Client: The target is a cytochrome c domain-containing protein from Muribaculaceae: MASCDDGPVYGSAELKPENGLVLKLTGELSGTGRWNAGGYSLVVAGFDDSDYAVITKSVPQSADGAAVTVVMSGIGESVTSLELCVINRLRRRVVTFASVSTISDDDTVRLPVGRMDVSVYSALQAGVFDASCVQCHGGSNHAAAGLYLTGGRSRESLVDIPSTVVGDAVRVLPGNADESILYGVVSTDMTCGWSFDHSALLDVTSVEFIKNWINNGAE

My starting design is an 88-residue minibinder: SLAEARREARRIIERLVRILKEVPDDSDKAIKRKAYEALKHYNEFESYVIAEVANKMSKATRNPVERRILLLIQKVLKKLILEISAAQ

Backbone model:
Amino acid sequence: MASCDDGPVYGSAELKPENGLVLKLTGELSGTGRWNAGGYSLVVAGFDDSDYAVITKSVPQSADGAAVTVVMSGIGESVTSLELCVINRLRRRVVTFASVSTISDDDTVRLPVGRMDVSVYSALQAGVFDASCVQCHGGSNHAAAGLYLTGGRSRESLVDIPSTVVGDAVRVLPGNADESILYGVVSTDMTCGWSFDHSALLDVTSVEFIKNWINNGAE
Amino acid sequence: SLAEARREARRIIERLVRILKEVPDDSDKAIKRKAYEALKHYNEFESYVIAEVANKMSKATRNPVERRILLLIQKVLKKLILEISAAQ
């Protein structure tokens, strides 16, 4: 077996045959520097059939728009998805920016992402609001409670904006998720002027992401 | 291993569902309170695995009473996970 750039892990049978794939991420990334403050990691990662990464490599912090190359080697056969993503402390997937399958004619799977915004807010928009909220909140020119969670409108509709349904409540109060109605609605059995139970809507990783985003200043 | 954690989670949930089906006060609040007391001692990883398995069981069951209880268990685990995260 040829040696890998990452070197073997000692102590177990992890010295293995040569079907280890290599992932090469390339791109001009913006927003790489704010993830660790929220307890998250921006990584390239390999996943099997679970939401827990089986292999990761950190994406380095860099100036916005700087060219980034990340090479992750030693990718085992159990891995079926290779992702530029955010993971939490348990290595559980939170948001995926780009993915590629491990089916390849080459020993190196390439993931060229081009110019890409991997900021906390971009992940929140794509991974939470676009995925779960826009159907009722602006996605078809319908904006329940006058709340727009579509791209380019979501932050201005949320931050420091009074709720139209809950009296003196603020939709998002930066630095204080517990006083923000967005977090309250998705995290509790809150009864307000609406009949839809938002507390069952989101996976807990998305609810936690909203909480941490607000507590870190809602930027 | 994750496979072992999933099997243990299934055993925990099966026992809890049997208990919760027999409570005299079957209101959502009472069921959630009893589930909370039963589940509050698990760590963050265990709670995530129990929640995952409860979700899968809720989609597989044809029993509406069991499905309702499994959904309430999931809400309790979300609350517990968020509480553990706040303590860190």
């Amino acid at each position: 077996m040829a040696s890998c750039d990452d070197g073997p892990v000692y102590g177990s049978a992890e010295l293995k045959p040569e079907n280890g794939l290599v992932l090469k991420l390339t791109g001009e990334l913006s927003g790489t520097g704010r993830w660790n403050a929220g307890g998250y990691s921006l990584v390239v990662a390999g996943f099997d059939d679970s939401d827990y990464a089986v292999i990761t490599k950190s994406v380095p912090q860099s100036a916005d728009g700087a060219a980034v190359t990340v090479v992750m080697s030693g990718i085992g056969e159990s891995v079926t998805s290779l992702e530029l993503c955010v993971i939490n402390r348990l290595r559980r997937r939170v948001v995926t920016f780009a993915s590629v399958s491990t089916i390849s004619d080459d020993d190196t799977v390439r993931l060229p992402v081009g110019r890409m915004d991997v900021s906390v807010y971009s992940a929140l928009q794509a991974g939470v609001f676009d995925a779960s909220c826009v159907q009722c909140h602006g996605g078809s020119n319908h904006a329940a409670a006058g709340l727009y969670l579509t791209g380019g409108r979501s932050r201005e509709s949320l931050v420091d904006i009074p709720s139209t349904v809950v009296g003196d409540a603020v939709r998002v109060l930066p630095g204080n998720a517990d006083e923000s109605i967005l977090y309250g609605v998705v995290s509790t059995d809150m009864t307000c002027g609406w009949s839809f139970d938002h507390s069952a809507l989101l996976d807990v990783t998305s609810v936690e992401f909203i909480k941490n985003w607000i507590n870190n200043g809602a930027e | 291993s994750l496979a072992e954690a999933r099997r243990e989670a299934r055993r925990i949930i099966e026992r809890l569902v049997r208990i919760l089906k027999e409570v005299p006060d079957d209101s959502d609040k009472a069921i959630k309170r009893k589930a909370y007391e039963a589940l509050k001692h698990y760590n963050e990883f265990e709670s995530y695995v129990i929640a995952e398995v409860a979700n899968k069981m809720s989609k597989a069951t044809r029993n509406p009473v069991e499905r309702r209880i499994l959904l309430l268990i999931q809400k309790v685990l979300k609350k517990l996970i968020l509480e553990i995260s706040a303590a860190q």

How does it sit?

Consultant: Every structure and binding outcome here is a model's prediction, plausible perhaps, but unmeasured. On binder helix 3, E44, F45 and Y48 meet target Y52, R89, L90 and R92, with Y48 also reaching the target helix bearing V204 and E208. On binder helix 4, K78, I81 and L82 gather around target V204, while S85 hydrogen-bonds to target E208. Binder K32 and K75 pair with acidic target loop residues.

Client: What does K75G do in the first trial?

Consultant: Binder K75 forms salt bridges with target D189 and D197. With glycine, predicted affinity is lower, so the starting design remains the parent. G75 makes no lasting contact, and losing both charge pairs probably accounts for the drop.

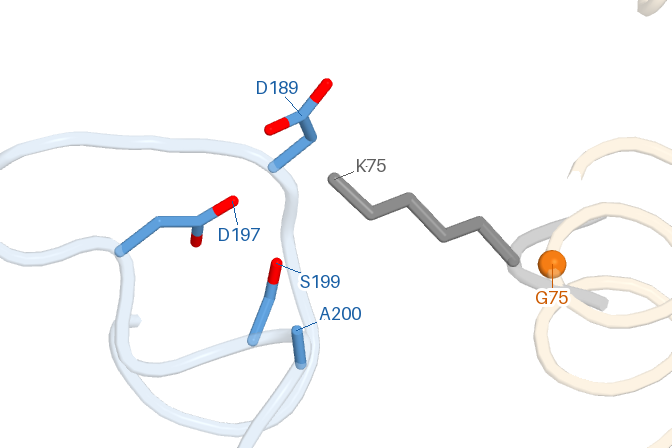
K75G near target D189, D197 and S199, with the old side chain gray, the new residue orange and target residues blue. Each close-up shows one of several predicted models, with close polar atoms joined by dashes; a bond that most other predictions lack is treated as absent in the text.

Client: What about Y48W together with K78R?

Consultant: Binder Y48 lies against target L90, R92, V204 and T205 and hydrogen-bonds to E208. Binder K78 touches target V204 and bonds to the L202 backbone. The pair scores far below the parent. W48 keeps the packing but loses the hydrogen bond, while R78 adds contacts with target S199. Elsewhere, binder R6 meets target S50, and binder E52 nears the like-charged target D51. The missing tyrosine hydroxyl may matter, but neither mutation is isolated.

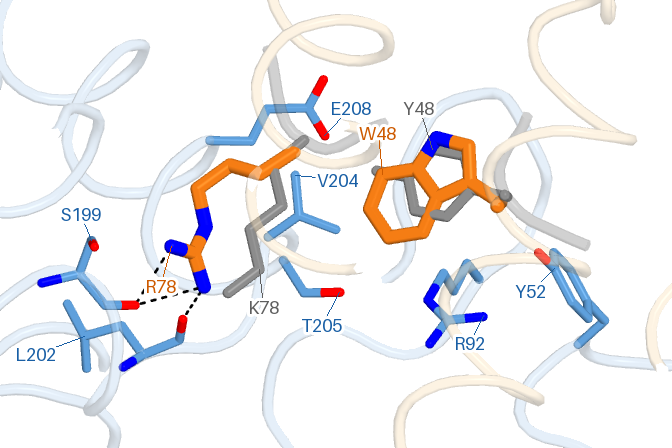
Y48W and K78R among target R92, S199, L202, V204 and E208.

Client: And I81G?

Consultant: Binder I81, on helix 4, rests against target V204. This variant ranks far worse, and the model cannot place it reliably. Glycine removes a hydrophobic contact and tends to loosen helices; either could contribute.

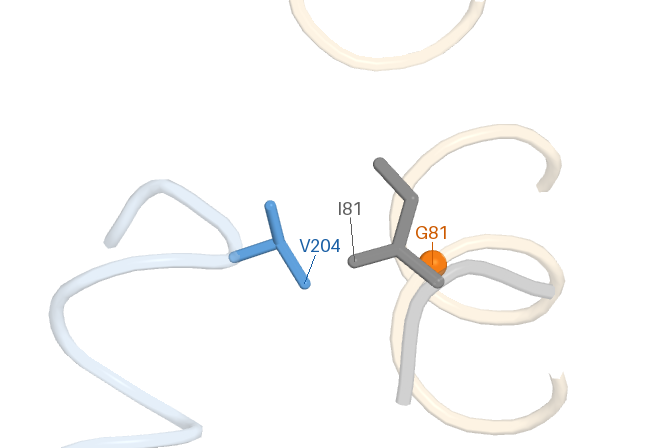
I81G beside target V204.

Client: How does A51L fare?

Consultant: Binder A51, on helix 3, has no consistent contact with the target. The mutant outperforms the parent in silico and takes its place. L51 reaches target V204, suggesting that the longer side chain helps bury this nonpolar residue.

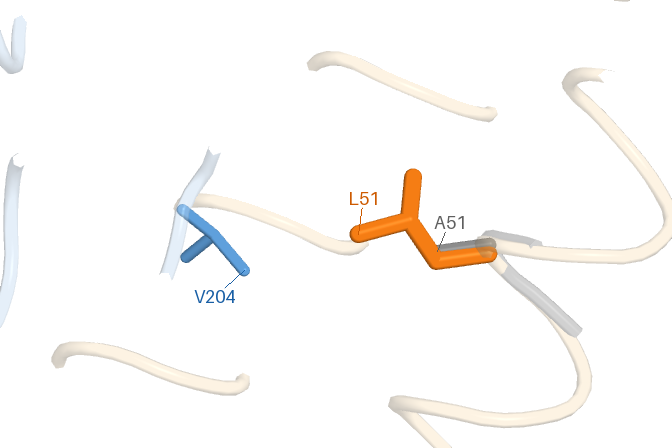
A51L beside target V204.

Client: What happens with E44P?

Consultant: In this parent, binder E44 leans on target L90 and sits near the similarly negative E208. Predicted affinity is lower with proline. P44 only grazes target L90. Reduced packing and proline's disruption of helix 3 probably outweigh any relief from charge repulsion.

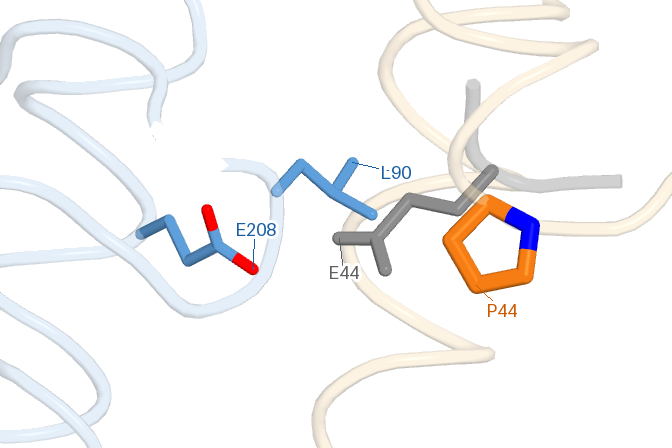
E44P near target L90 and E208.

Client: What about R7Q, on helix 1?

Consultant: Binder R7 has no regular partner on the target. The variant ranks about level with the parent and is not kept. Q7 finds no partner either, so this charge seems dispensable.

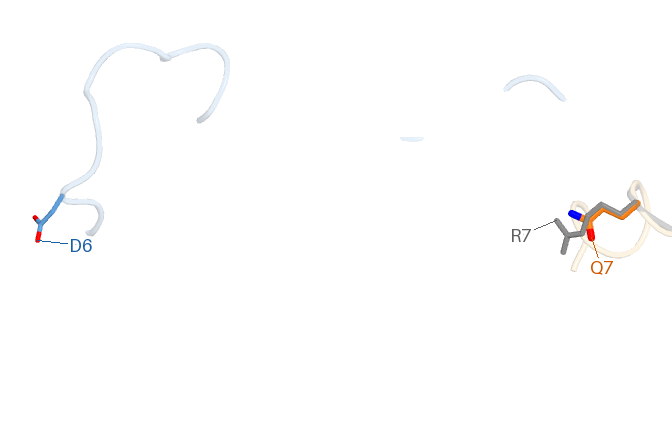
R7Q with target D6.

Client: And I19E?

Consultant: Binder I19, further along helix 1, lies outside the interface. Predicted affinity is essentially unchanged, and the parent stays. E19 also stays clear of the target, which may be why such different chemistry is tolerated.

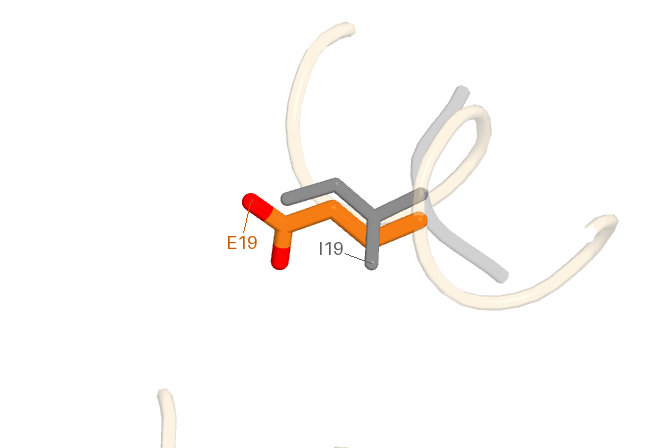
I19E, with no target residue near enough to draw.

Client: How about A3I?

Consultant: Binder A3, early in helix 1, does not steadily engage the target. The mutant scores on a par with the parent and is set aside. Isoleucine's added bulk brings no lasting contact.

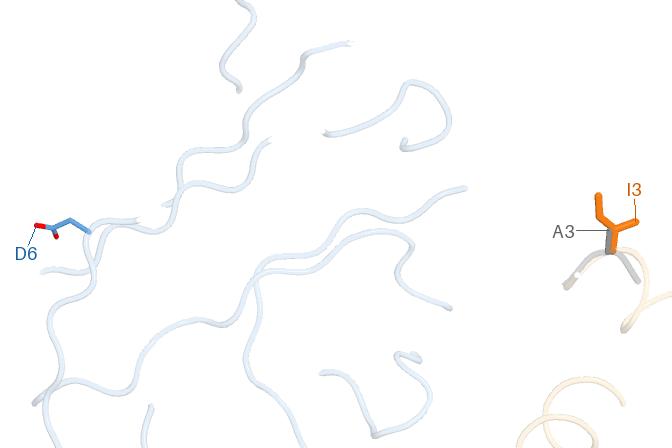
A3I with target D6.

Client: What comes of combining R6S and K78L?

Consultant: Binder R6 just brushes target S50, and binder K78 lies against target V204. Predicted affinity is higher, so both mutations join A51L in the parent. S6 has no stable contact, while L78 nestles against target S187, V204 and V207. Binder Y48 gains a hydrogen bond to target N88, and binder E52 now packs and hydrogen-bonds with target Y52. Binder Y48 and L82 let go of target T205 and V204, respectively. Leucine plausibly suits the two valines better than charged lysine, though this trial cannot separate its effect from that of R6S.

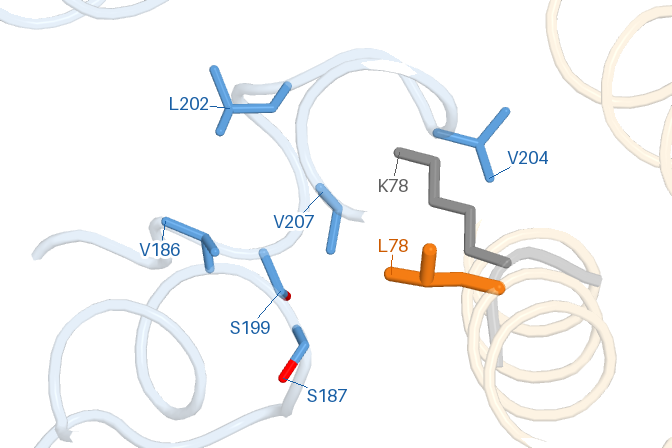
K78L among target S187, V204 and V207.

Client: Suppose Y48W comes with S85E?

Consultant: Binder Y48 now hydrogen-bonds to target N88 and E208 and touches L90 and V204. Binder S85 also bonds to target E208. The combination underperforms by a wide margin in silico. No dependable binding arrangement emerges, leaving no contacts to interpret. Glutamate might repel target E208, and tryptophan lacks tyrosine's hydroxyl, but their shares of the loss are unknown.

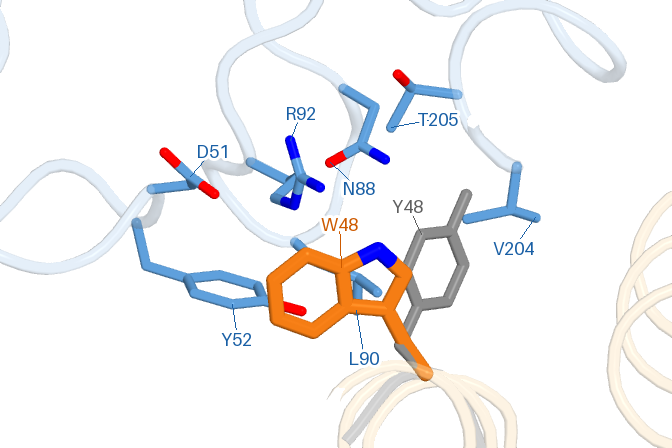
Y48W, with the variant overlaid on the parent's pose, near target N88, L90, R92 and V204.

Client: Back at position 75, what does K75L do?

Consultant: Binder K75 still bridges target D189 and D197. Leucine scores far below the parent. L75 touches target S199, and binder Q88 rests against target R89, but both bridges are gone. Together with the glycine trial, this suggests that the site needs positive charge, which nonpolar bulk cannot replace.

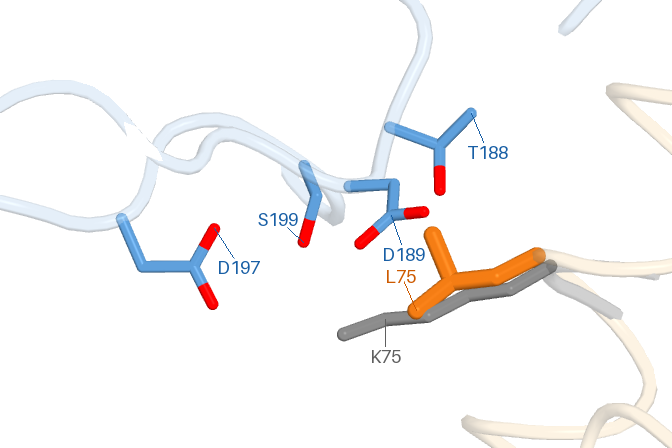
K75L near target D189, D197 and S199.

Client: And the charge reversal E52R?

Consultant: Binder E52, on helix 3, forms a salt bridge with target R92, besides packing and hydrogen-bonding with target Y52. Predicted affinity is much lower. The binder docks differently, with R52 pairing with target D48 and still touching target Y52. Arginine is probably unwelcome beside target R92, and the new pairing apparently does not compensate.

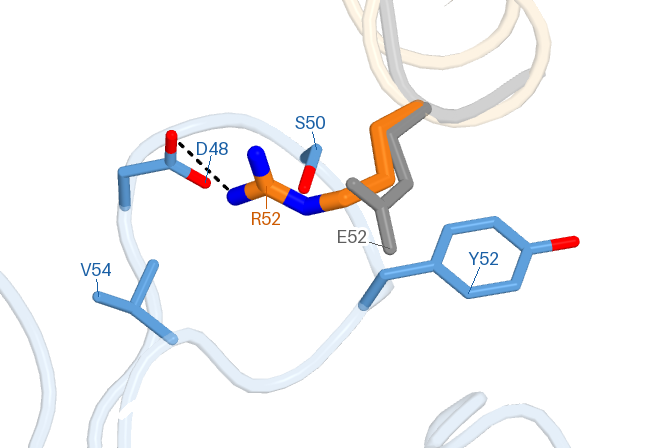
E52R, with the parent overlaid on the new pose, near target D48, S50 and Y52.

Client: What about K32I with S85R?

Consultant: Binder K32, on helix 2, forms a salt bridge with target D189, and binder S85 bonds to target E208. This design ranks far worse than the parent. I32 loses its hold on the target. R85 pairs with target E208 but also presses against the positive R89. The lost bridge, the repulsion or both could be responsible.

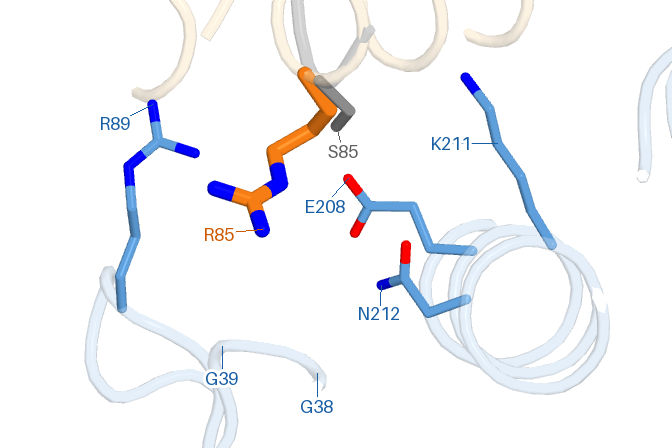
S85R near target R89, E208 and K211.

Client: And if K32Q accompanies S85R instead?

Consultant: The same links to target D189 and E208 are at stake. The variant scores far below the parent, and its position on the target is uncertain. Polar but neutral glutamine cannot form a salt bridge either. Because both trials share S85R, however, neither establishes how much binder K32 contributes.

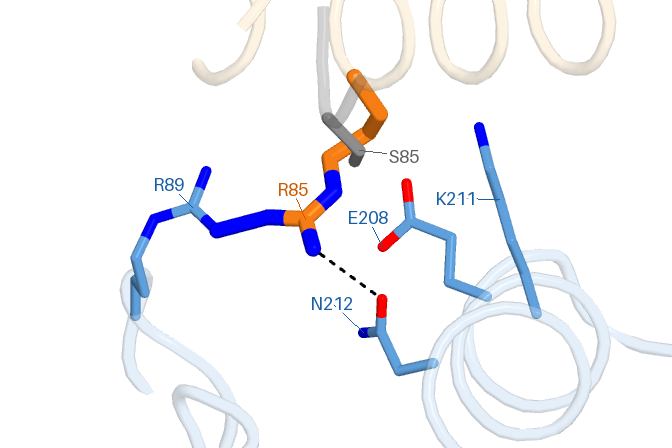
S85R with target R89, E208, K211 and N212.

Client: How does L2F do?

Consultant: Binder L2, on helix 1, sits against target Y52. Predicted affinity is about the same, so leucine stays. F2 keeps that contact and adds target S50, apparently too peripheral a gain to matter.

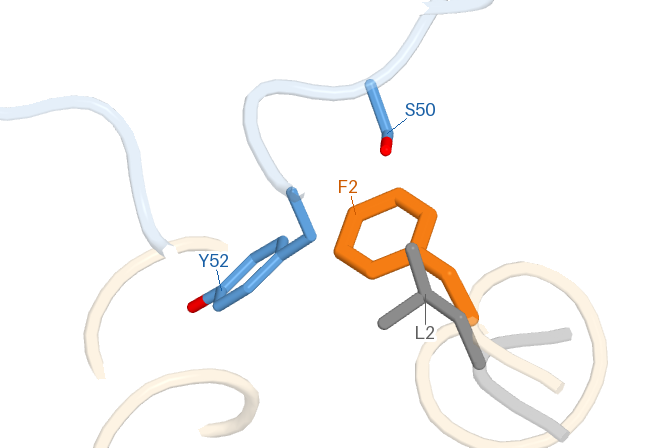
L2F beside target S50 and Y52.

Client: Which design is best overall?

Consultant: The one carrying R6S, A51L and K78L, which ranks far better than the start and has a confidently predicted interface: SLAEASREARRIIERLVRILKEVPDDSDKAIKRKAYEALKHYNEFESYVILEVANKMSKATRNPVERRILLLIQKVLLKLILEISAAQ

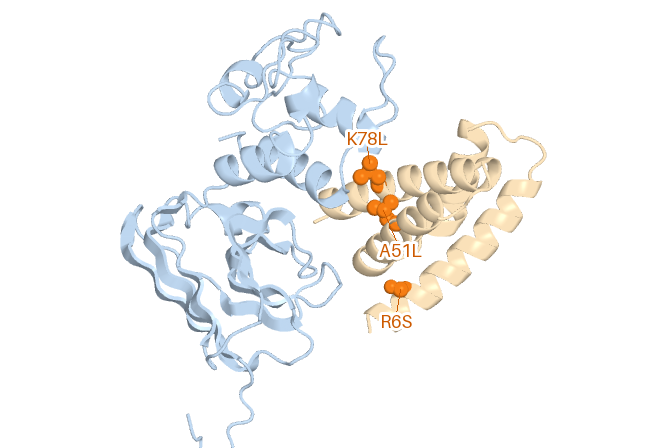
The whole final complex, with the target pale blue, the binder pale orange and the R6S, A51L and K78L side chains as orange spheres.

Client: So what does this target want from a binder?

Consultant: The predictions favor aliphatic side chains around target V204 and V207, supplied by binder L51, L78, I81 and L82. Around that patch, they favor matched polar partners: binder K75 for target D189 and D197, and binder E52 for target R92 and Y52. They also support keeping binder Y48 and S85 as hydrogen-bond donors to target E208, and binder K32 opposite target D189, although that evidence comes from paired mutations.

They disfavor glycine or proline at the tested helical contacts, and removing or reversing the paired charges. The single mutations on binder helix 1 make little difference, so the modelled priorities lie mainly on helices 3 and 4: cover the target's valines and preserve the polar contacts around them.